Interviewer: What is the target?

Designer: It is an Mth938-like domain-containing protein from Hyphomicrobiales.

Interviewer: And the site?

Designer: It spans a strand and loop from I16 to G21, a helical face from C105 to E114, and neighbours including F69, M99 and R116.

Interviewer: The target sequence is MLRPGDLTRLGDRAPIASYGGGGFRIGQTRHDGSILILAGGVYAWPSPDIETGCAAIIERIRAREPADFFLLGTGATQIFPTAAVREAFELAGLGIEPMATSSACRTYNILLAEQRHFAAGLIAI

The starting design, a 64-residue minibinder, is DEDDEFYNVSLTEPQQEAYDVLKQKFKKYDKEKAYIVISKFIDNFGEMSIEEIYEEILERLKER

Computed backbone of the complex, before any changes:
Amino acid sequence: MLRPGDLTRLGDRAPIASYGGGGFRIGQTRHDGSILILAGGVYAWPSPDIETGCAAIIERIRAREPADFFLLGTGATQIFPTAAVREAFELAGLGIEPMATSSACRTYNILLAEQRHFAAGLIAI
Amino acid sequence: DEDDEFYNVSLTEPQQEAYDVLKQKFKKYDKEKAYIVISKFIDNFGEMSIEEIYEEILERLKER
Repeated sequence: MLRPGDLTRLGDRAPIASYGGGGFRIGQTRHDGSILILAGGVYAWPSPDIETGCAAIIERIRAREPADFFLLGTGATQIFPTAAVREAFELAGLGIEPMATSSACRTYNILLAEQRHFAAGLIAI
Repeated sequence: DEDDEFYNVSLTEPQQEAYDVLKQKFKKYDKEKAYIVISKFIDNFGEMSIEEIYEEILERLKER
């Protein structure tokens, strides 16, 4: 379970320049591993599993880092979250949009450029 | 071509042109939903025409 003070902050939100090799280049900085991108910045996501992490992510968004929906990059292929995860997001009034990480990176850049208010969890590939 | 470590996230020129057309067509919709759906289908541009992608996007927005 993620705790509000337990996330390791890696840097500021910026366009994703590239992905692969188990990480992401955001702006000019390479980040190894999966990441959470929240209103406060880019954070490490060391155990990247939406099924076990969704409650803590929802709580952080609602309490500290507001967003209108959650963009989920599920890895090499799109994986649909379980009904339990979808229901948790629905009850919180928070959309969830799963897709393969490659698509999620592109979508992230589009939403950022359009100045939308969203959070993202990107599983590295 | 710089030695990018992995996969560049940029759209190709044809994909950018298709994106701009689709963005204009959906200007009056809920922007988050439209941008998300356009992004999901832009990778299919070339195999699907812009018109086919437009109709798929309409169906997806109608479901929501």

How are edits judged?

Designer: All structures and binding outcomes here are computed, not measured. Each trial is compared with the incumbent, the best design so far.

Interviewer: Trial 1 makes E32→D and K40→I in the binder's second helix. What happens?

Designer: Computed binding goes up, and both edits stay. The shorter D32 keeps the salt bridge to target R116, the packing on F69 and the like-charge proximity to D68. I40 gives up lysine's bridge to target E97 and its contact with M99, while binder K23 gains packing on target E114. That lost bridge seems expendable, but neither edit can be credited alone.

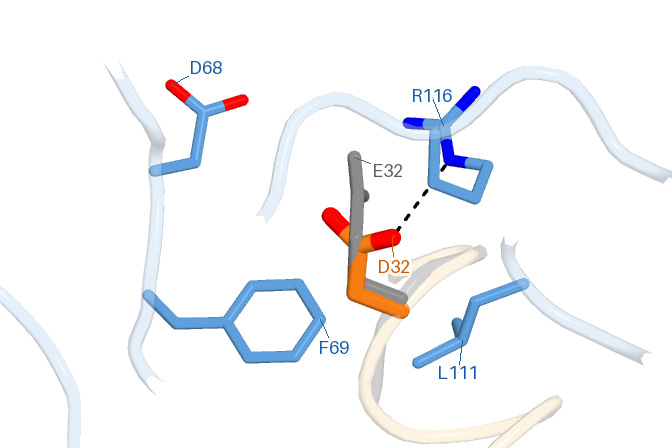
E32→D near target D68, F69, L111 and R116, with the old side chain gray, the new one orange and target residues blue. Dashes in these pictures mark polar contacts in a single prediction; the text counts only contacts that most of the models share.

Interviewer: What about N44→Q, in the same helix, for trial 2?

Designer: Predicted binding is improved, so Q44 joins the incumbent. Neither amide touches the target steadily, which leaves the gain unexplained by contacts. Glutamine's greater preference for helices might contribute.

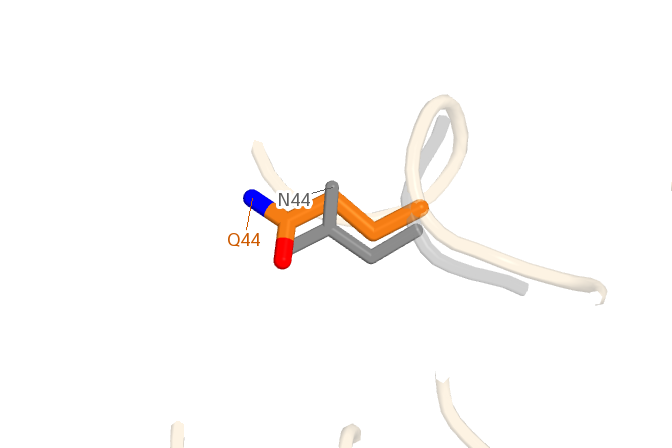
N44→Q, with no target residue close enough to draw.

Interviewer: Trial 3 combines L11→M in the N-terminal loop with K23→Q in the first helix.

Designer: The predicted effect is strongly negative, and both are dropped. M11 lies against target R106 as leucine does, but neutral Q23 loses the salt bridge and packing with target E114. Binder Y19 also loses its hydrogen bond to that glutamate. Weaker pairing with E114 is a plausible cause, though methionine may share the blame.

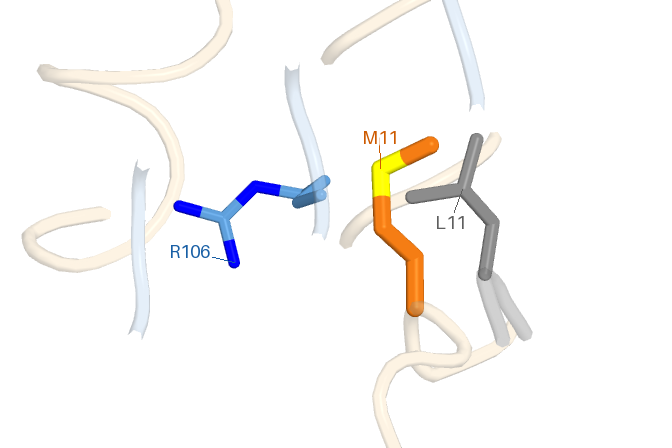
L11→M beside target R106.

Interviewer: Trial 4 tries I53→L in the third helix.

Designer: It is computed to be favorable and is kept. Neither side chain contacts the target steadily. Elsewhere, binder D43 gains packing on target R106, and binder Y35 loses a hydrogen bond to target E114. Any benefit is presumably indirect, perhaps through how the helices settle together.

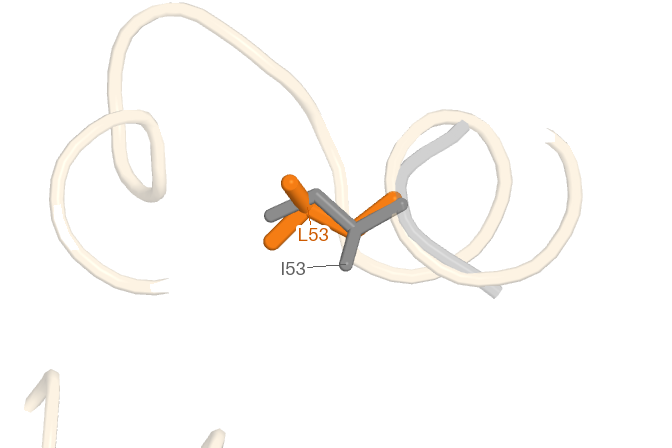
I53→L, with no target residue near enough to show.

Interviewer: How do V9→M in the loop and Y19→F in the first helix fare in trial 5?

Designer: Computed binding goes down sharply, so the incumbent stands. V9 nestles between the target's strand and helix, pairing its backbone with A17. M9 loses that pairing and the contacts with target S18 and R106, bonding to N109 instead. Binder Y7 also loses its backbone pairing with target Y19. Binder F19 still meets target I110 but cannot hydrogen-bond to E114. I suspect the longer methionine displaces the loop, although the edits are not separated.

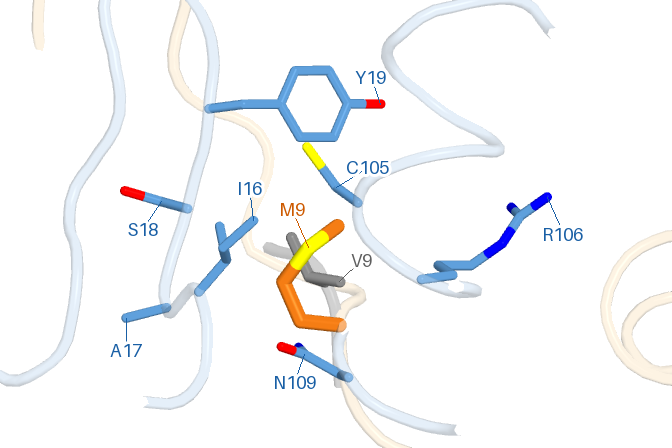
V9→M among target I16, A17, S18, Y19, C105, R106 and N109.

Interviewer: Trial 6 pairs N8→E in the loop with Y35→L in the second helix.

Designer: Predicted binding is improved, and both carry forward. Position 8 only grazes target A17 and S18 either way. L35 keeps tyrosine's contacts with target L111, E114 and R116 and adds I110, while binder K31 gains a salt bridge to target E114. A smaller hydrophobic side chain may leave room for that pair to form, but E8 could also contribute.

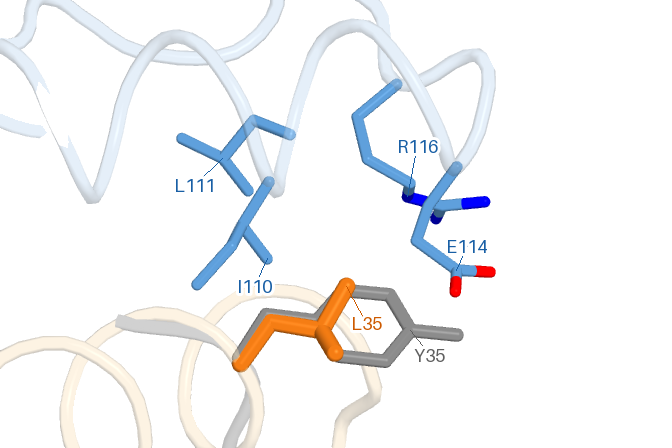
Y35→L against target I110, L111, E114 and R116.

Interviewer: Trial 7 brings F6→S in the loop and Y19→L in the first helix.

Designer: Computed binding goes up, making this the incumbent. S6 merely brushes target G20 and R30, where phenylalanine rests against them. L19 keeps the hydrophobic contact with target I110 but gives up the hydrogen bond to E114. Binder I40 gains a backbone hydrogen bond to target R106, while binder S39 loses its hydrogen bond to target T107. The contacts don't clearly explain the gain, but both aromatic rings appear dispensable.

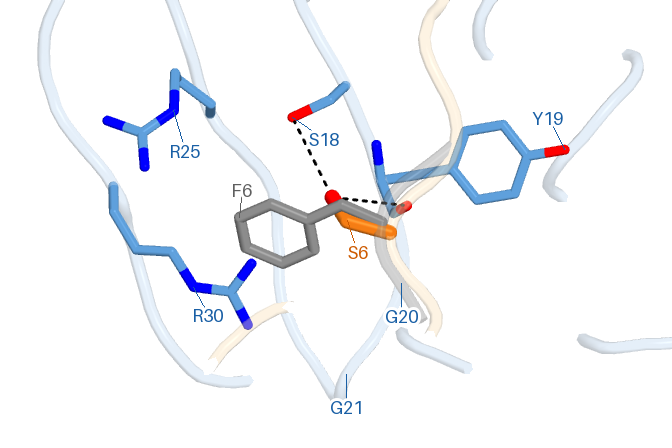
F6→S near target S18, Y19, G20, G21, R25 and R30.

Interviewer: What do the loop edits E5→R and S49→T do in trial 8?

Designer: Predicted binding is essentially unchanged, and neither is kept. Position 5 skims target Y19, G20 and G21 with either charge, and position 49 has no stable partner before or after.

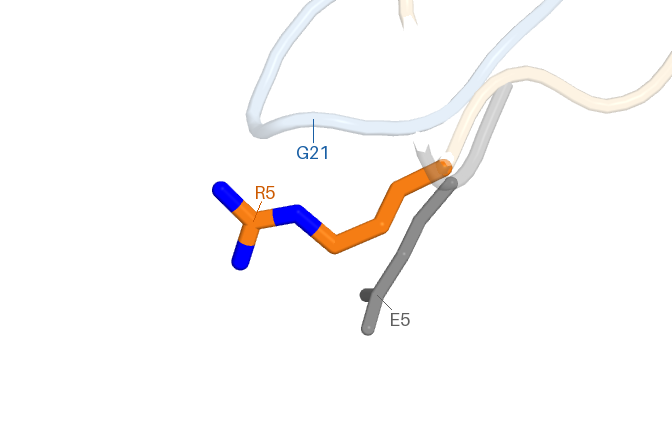
E5→R near target G21.

Interviewer: Trial 9 tests L35→F alone.

Designer: It is computed to be highly unfavorable, so leucine stays. F35 touches the same target residues, L111, E114 and R116. However, binder K31 loses its salt bridge and packing with target E114, and binder K23 loses its packing there too. The ring probably crowds these lysines, which fits K31 also lacking that bridge when position 35 is tyrosine.

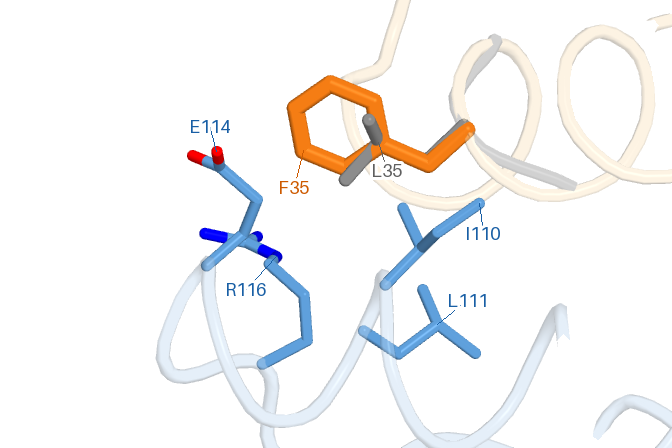
L35→F beside target I110, L111, E114 and R116.

Interviewer: Trial 10 combines E5→R with S39→G in the second helix.

Designer: The predicted effect is neutral, and the incumbent remains. R5 gains a backbone hydrogen bond with target G21. G39 loses serine's contact with target T107 but keeps the backbone bond to R106, suggesting that the main chain matters more here.

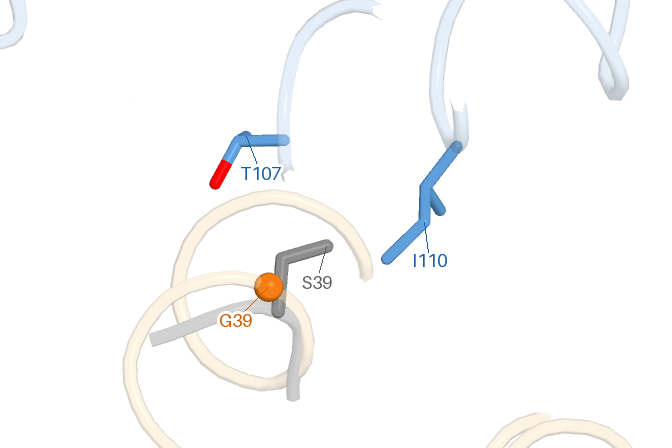
S39→G near target T107 and I110.

Interviewer: And E5→R with E13→P, in the first helix, for trial 11?

Designer: Computed binding holds level, so both are set aside. R5 again bonds to the backbone of target G21. Position 13 has no lasting target contact as either residue, and proline is often tolerated near the start of a helix.

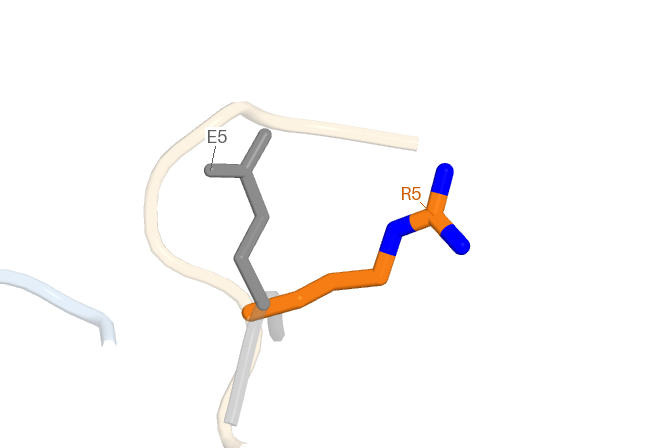
E5→R, with no target residue close enough to draw.

Interviewer: Trial 12 changes two loop neighbours, D4→G and E5→R.

Designer: Predicted binding stays about the same, and neither is adopted. Position 4 goes from no steady contact to grazing target G21, and R5 makes its backbone bond there. Two acidic side chains go with little consequence, so charge seems unimportant at this end.

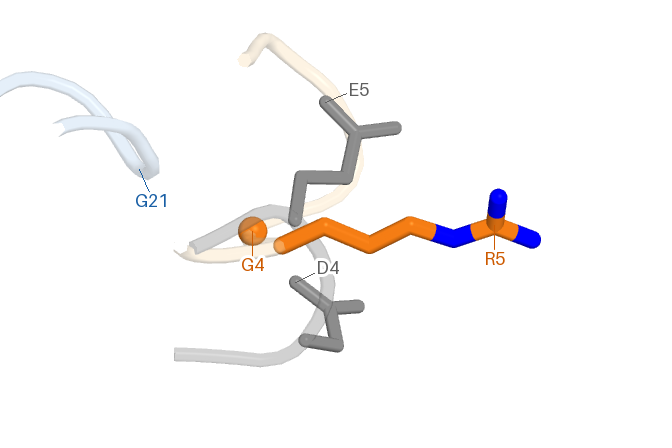
D4→G and E5→R near target G21.

Interviewer: What does Y7→G do in trial 13?

Designer: The predicted effect is negligible, and the incumbent keeps tyrosine. Glycine loses the ring's packing on target Y19 but preserves the backbone hydrogen bond to it. This loop position seems to work mainly through its main chain.

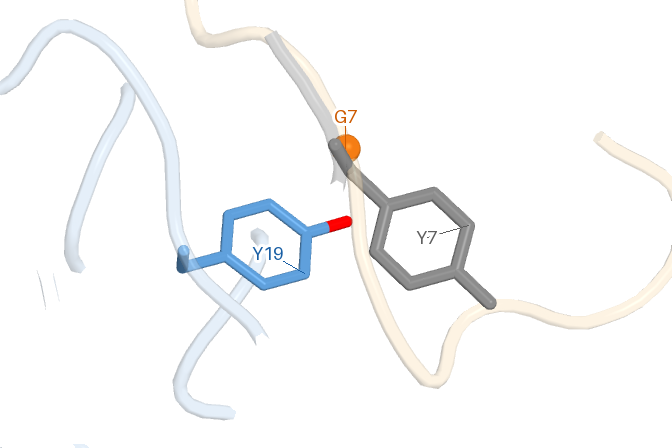
Y7→G beside target Y19.

Interviewer: Trial 14 takes D4→G by itself.

Designer: Computed binding hardly moves, so it is not retained. Aspartate has no steady partner to lose, and glycine only brushes target G21.

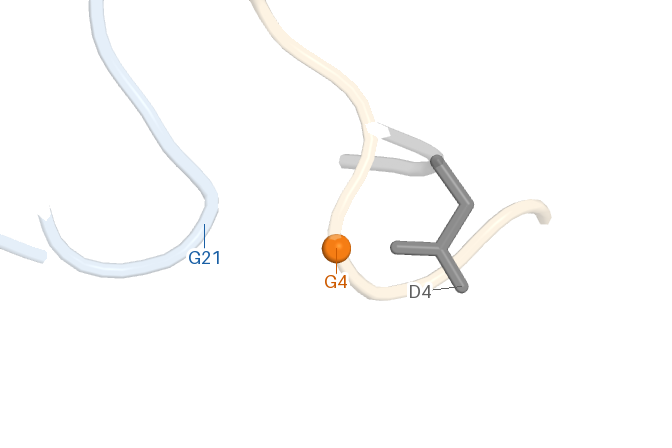
D4→G near target G21.

Interviewer: Trial 15 makes E8→L and L19→N.

Designer: Predicted binding is reduced, and both are discarded. Position 8 remains at the fringe of target A17 and S18. The short, polar N19 scarcely reaches target I110, where leucine sits snugly, and binder I40 loses its backbone bond to target R106. Lost hydrophobic contact is a likely cause, though L8 cannot be ruled out.

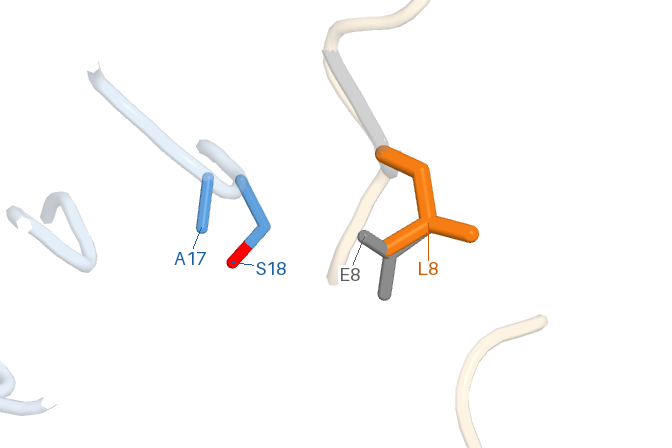
E8→L near target A17 and S18.

Interviewer: Trial 16 isolates E5→R.

Designer: Predicted binding is again about unchanged, and glutamate stays. A glancing contact becomes a backbone hydrogen bond with target G21, but a bond at this peripheral, probably flexible end seems to add little.

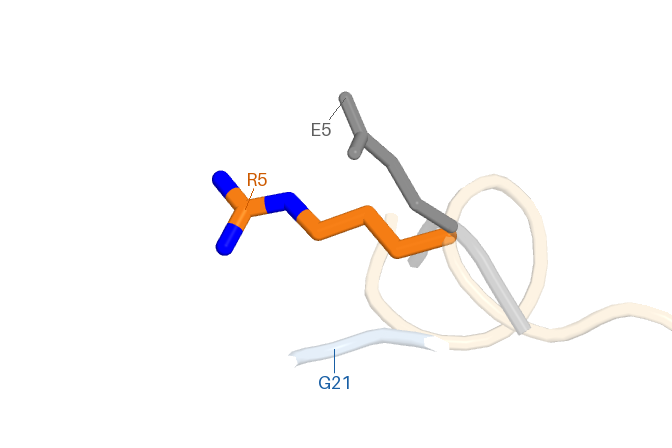
E5→R beside target G21.

Interviewer: Trial 17 tries E5→A with I42→A in the second helix.

Designer: Computed binding goes down, so neither survives. A5 stays marginal, near target Y19 and G20. A42 actually packs against target R106 where isoleucine only grazes it, but binder I40 loses its backbone bond to that arginine and binder D43 loses its packing there. Since position 5 tolerates charge reversal, I suspect the missing bulk at 42, without a single edit to confirm it.

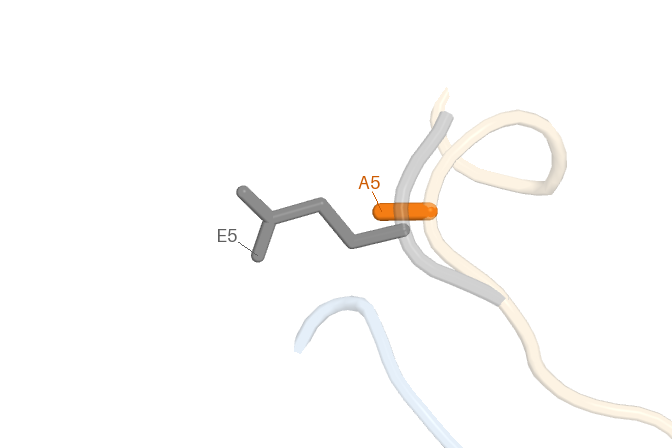
E5→A, with no target residue near enough to show.

Interviewer: Trial 18 pairs E5→R with K62→E in the third helix.

Designer: The predicted effect is neutral, and the incumbent holds. R5, like glutamate, just skims target Y19, G20 and G21, and position 62 makes no steady contact with either charge.

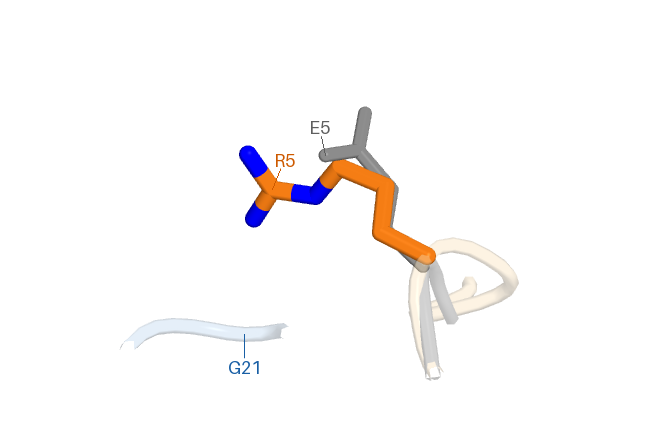
E5→R close to target G21.

Interviewer: Which design is best overall?

Designer: The one from trial 7, carrying F6→S, N8→E, Y19→L, E32→D, Y35→L, K40→I, N44→Q and I53→L. Its predicted binding is far better than the starting design's, and its modelled interface is confident.

Its sequence is DEDDESYEVSLTEPQQEALDVLKQKFKKYDKDKALIVISIFIDQFGEMSIEELYEEILERLKER

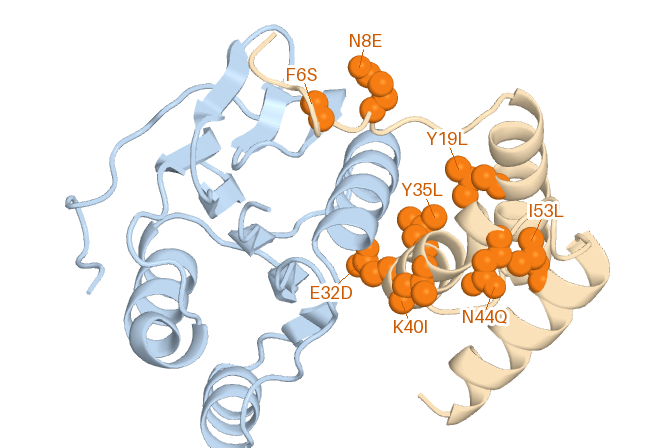
The final complex, with the target pale blue, the binder pale orange and side chains that differ from the start as orange spheres.

Interviewer: What does this target want from a binder?

Designer: The predictions favor a loop whose backbone pairs with target Y19 and A17 through binder positions 7 and 9, with a compact valine at 9. They favor leucine at 19 against target I110, leucine at 35 against target L111, and lysines at 23 and 31 for target E114. In the best model, binder D32 pairs with target R116, binder I36 and I40 cover target F69 and M99, and binder L11, D43 and the backbone at 39 and 40 hold target R106.

The clearest thing to avoid is phenylalanine at 35. Paired edits also caution against methionine at 9, a neutral residue at 23, a small polar one at 19 and alanine at 42. Changes at 4 and 5, and removing the ring at 7, make little predicted difference.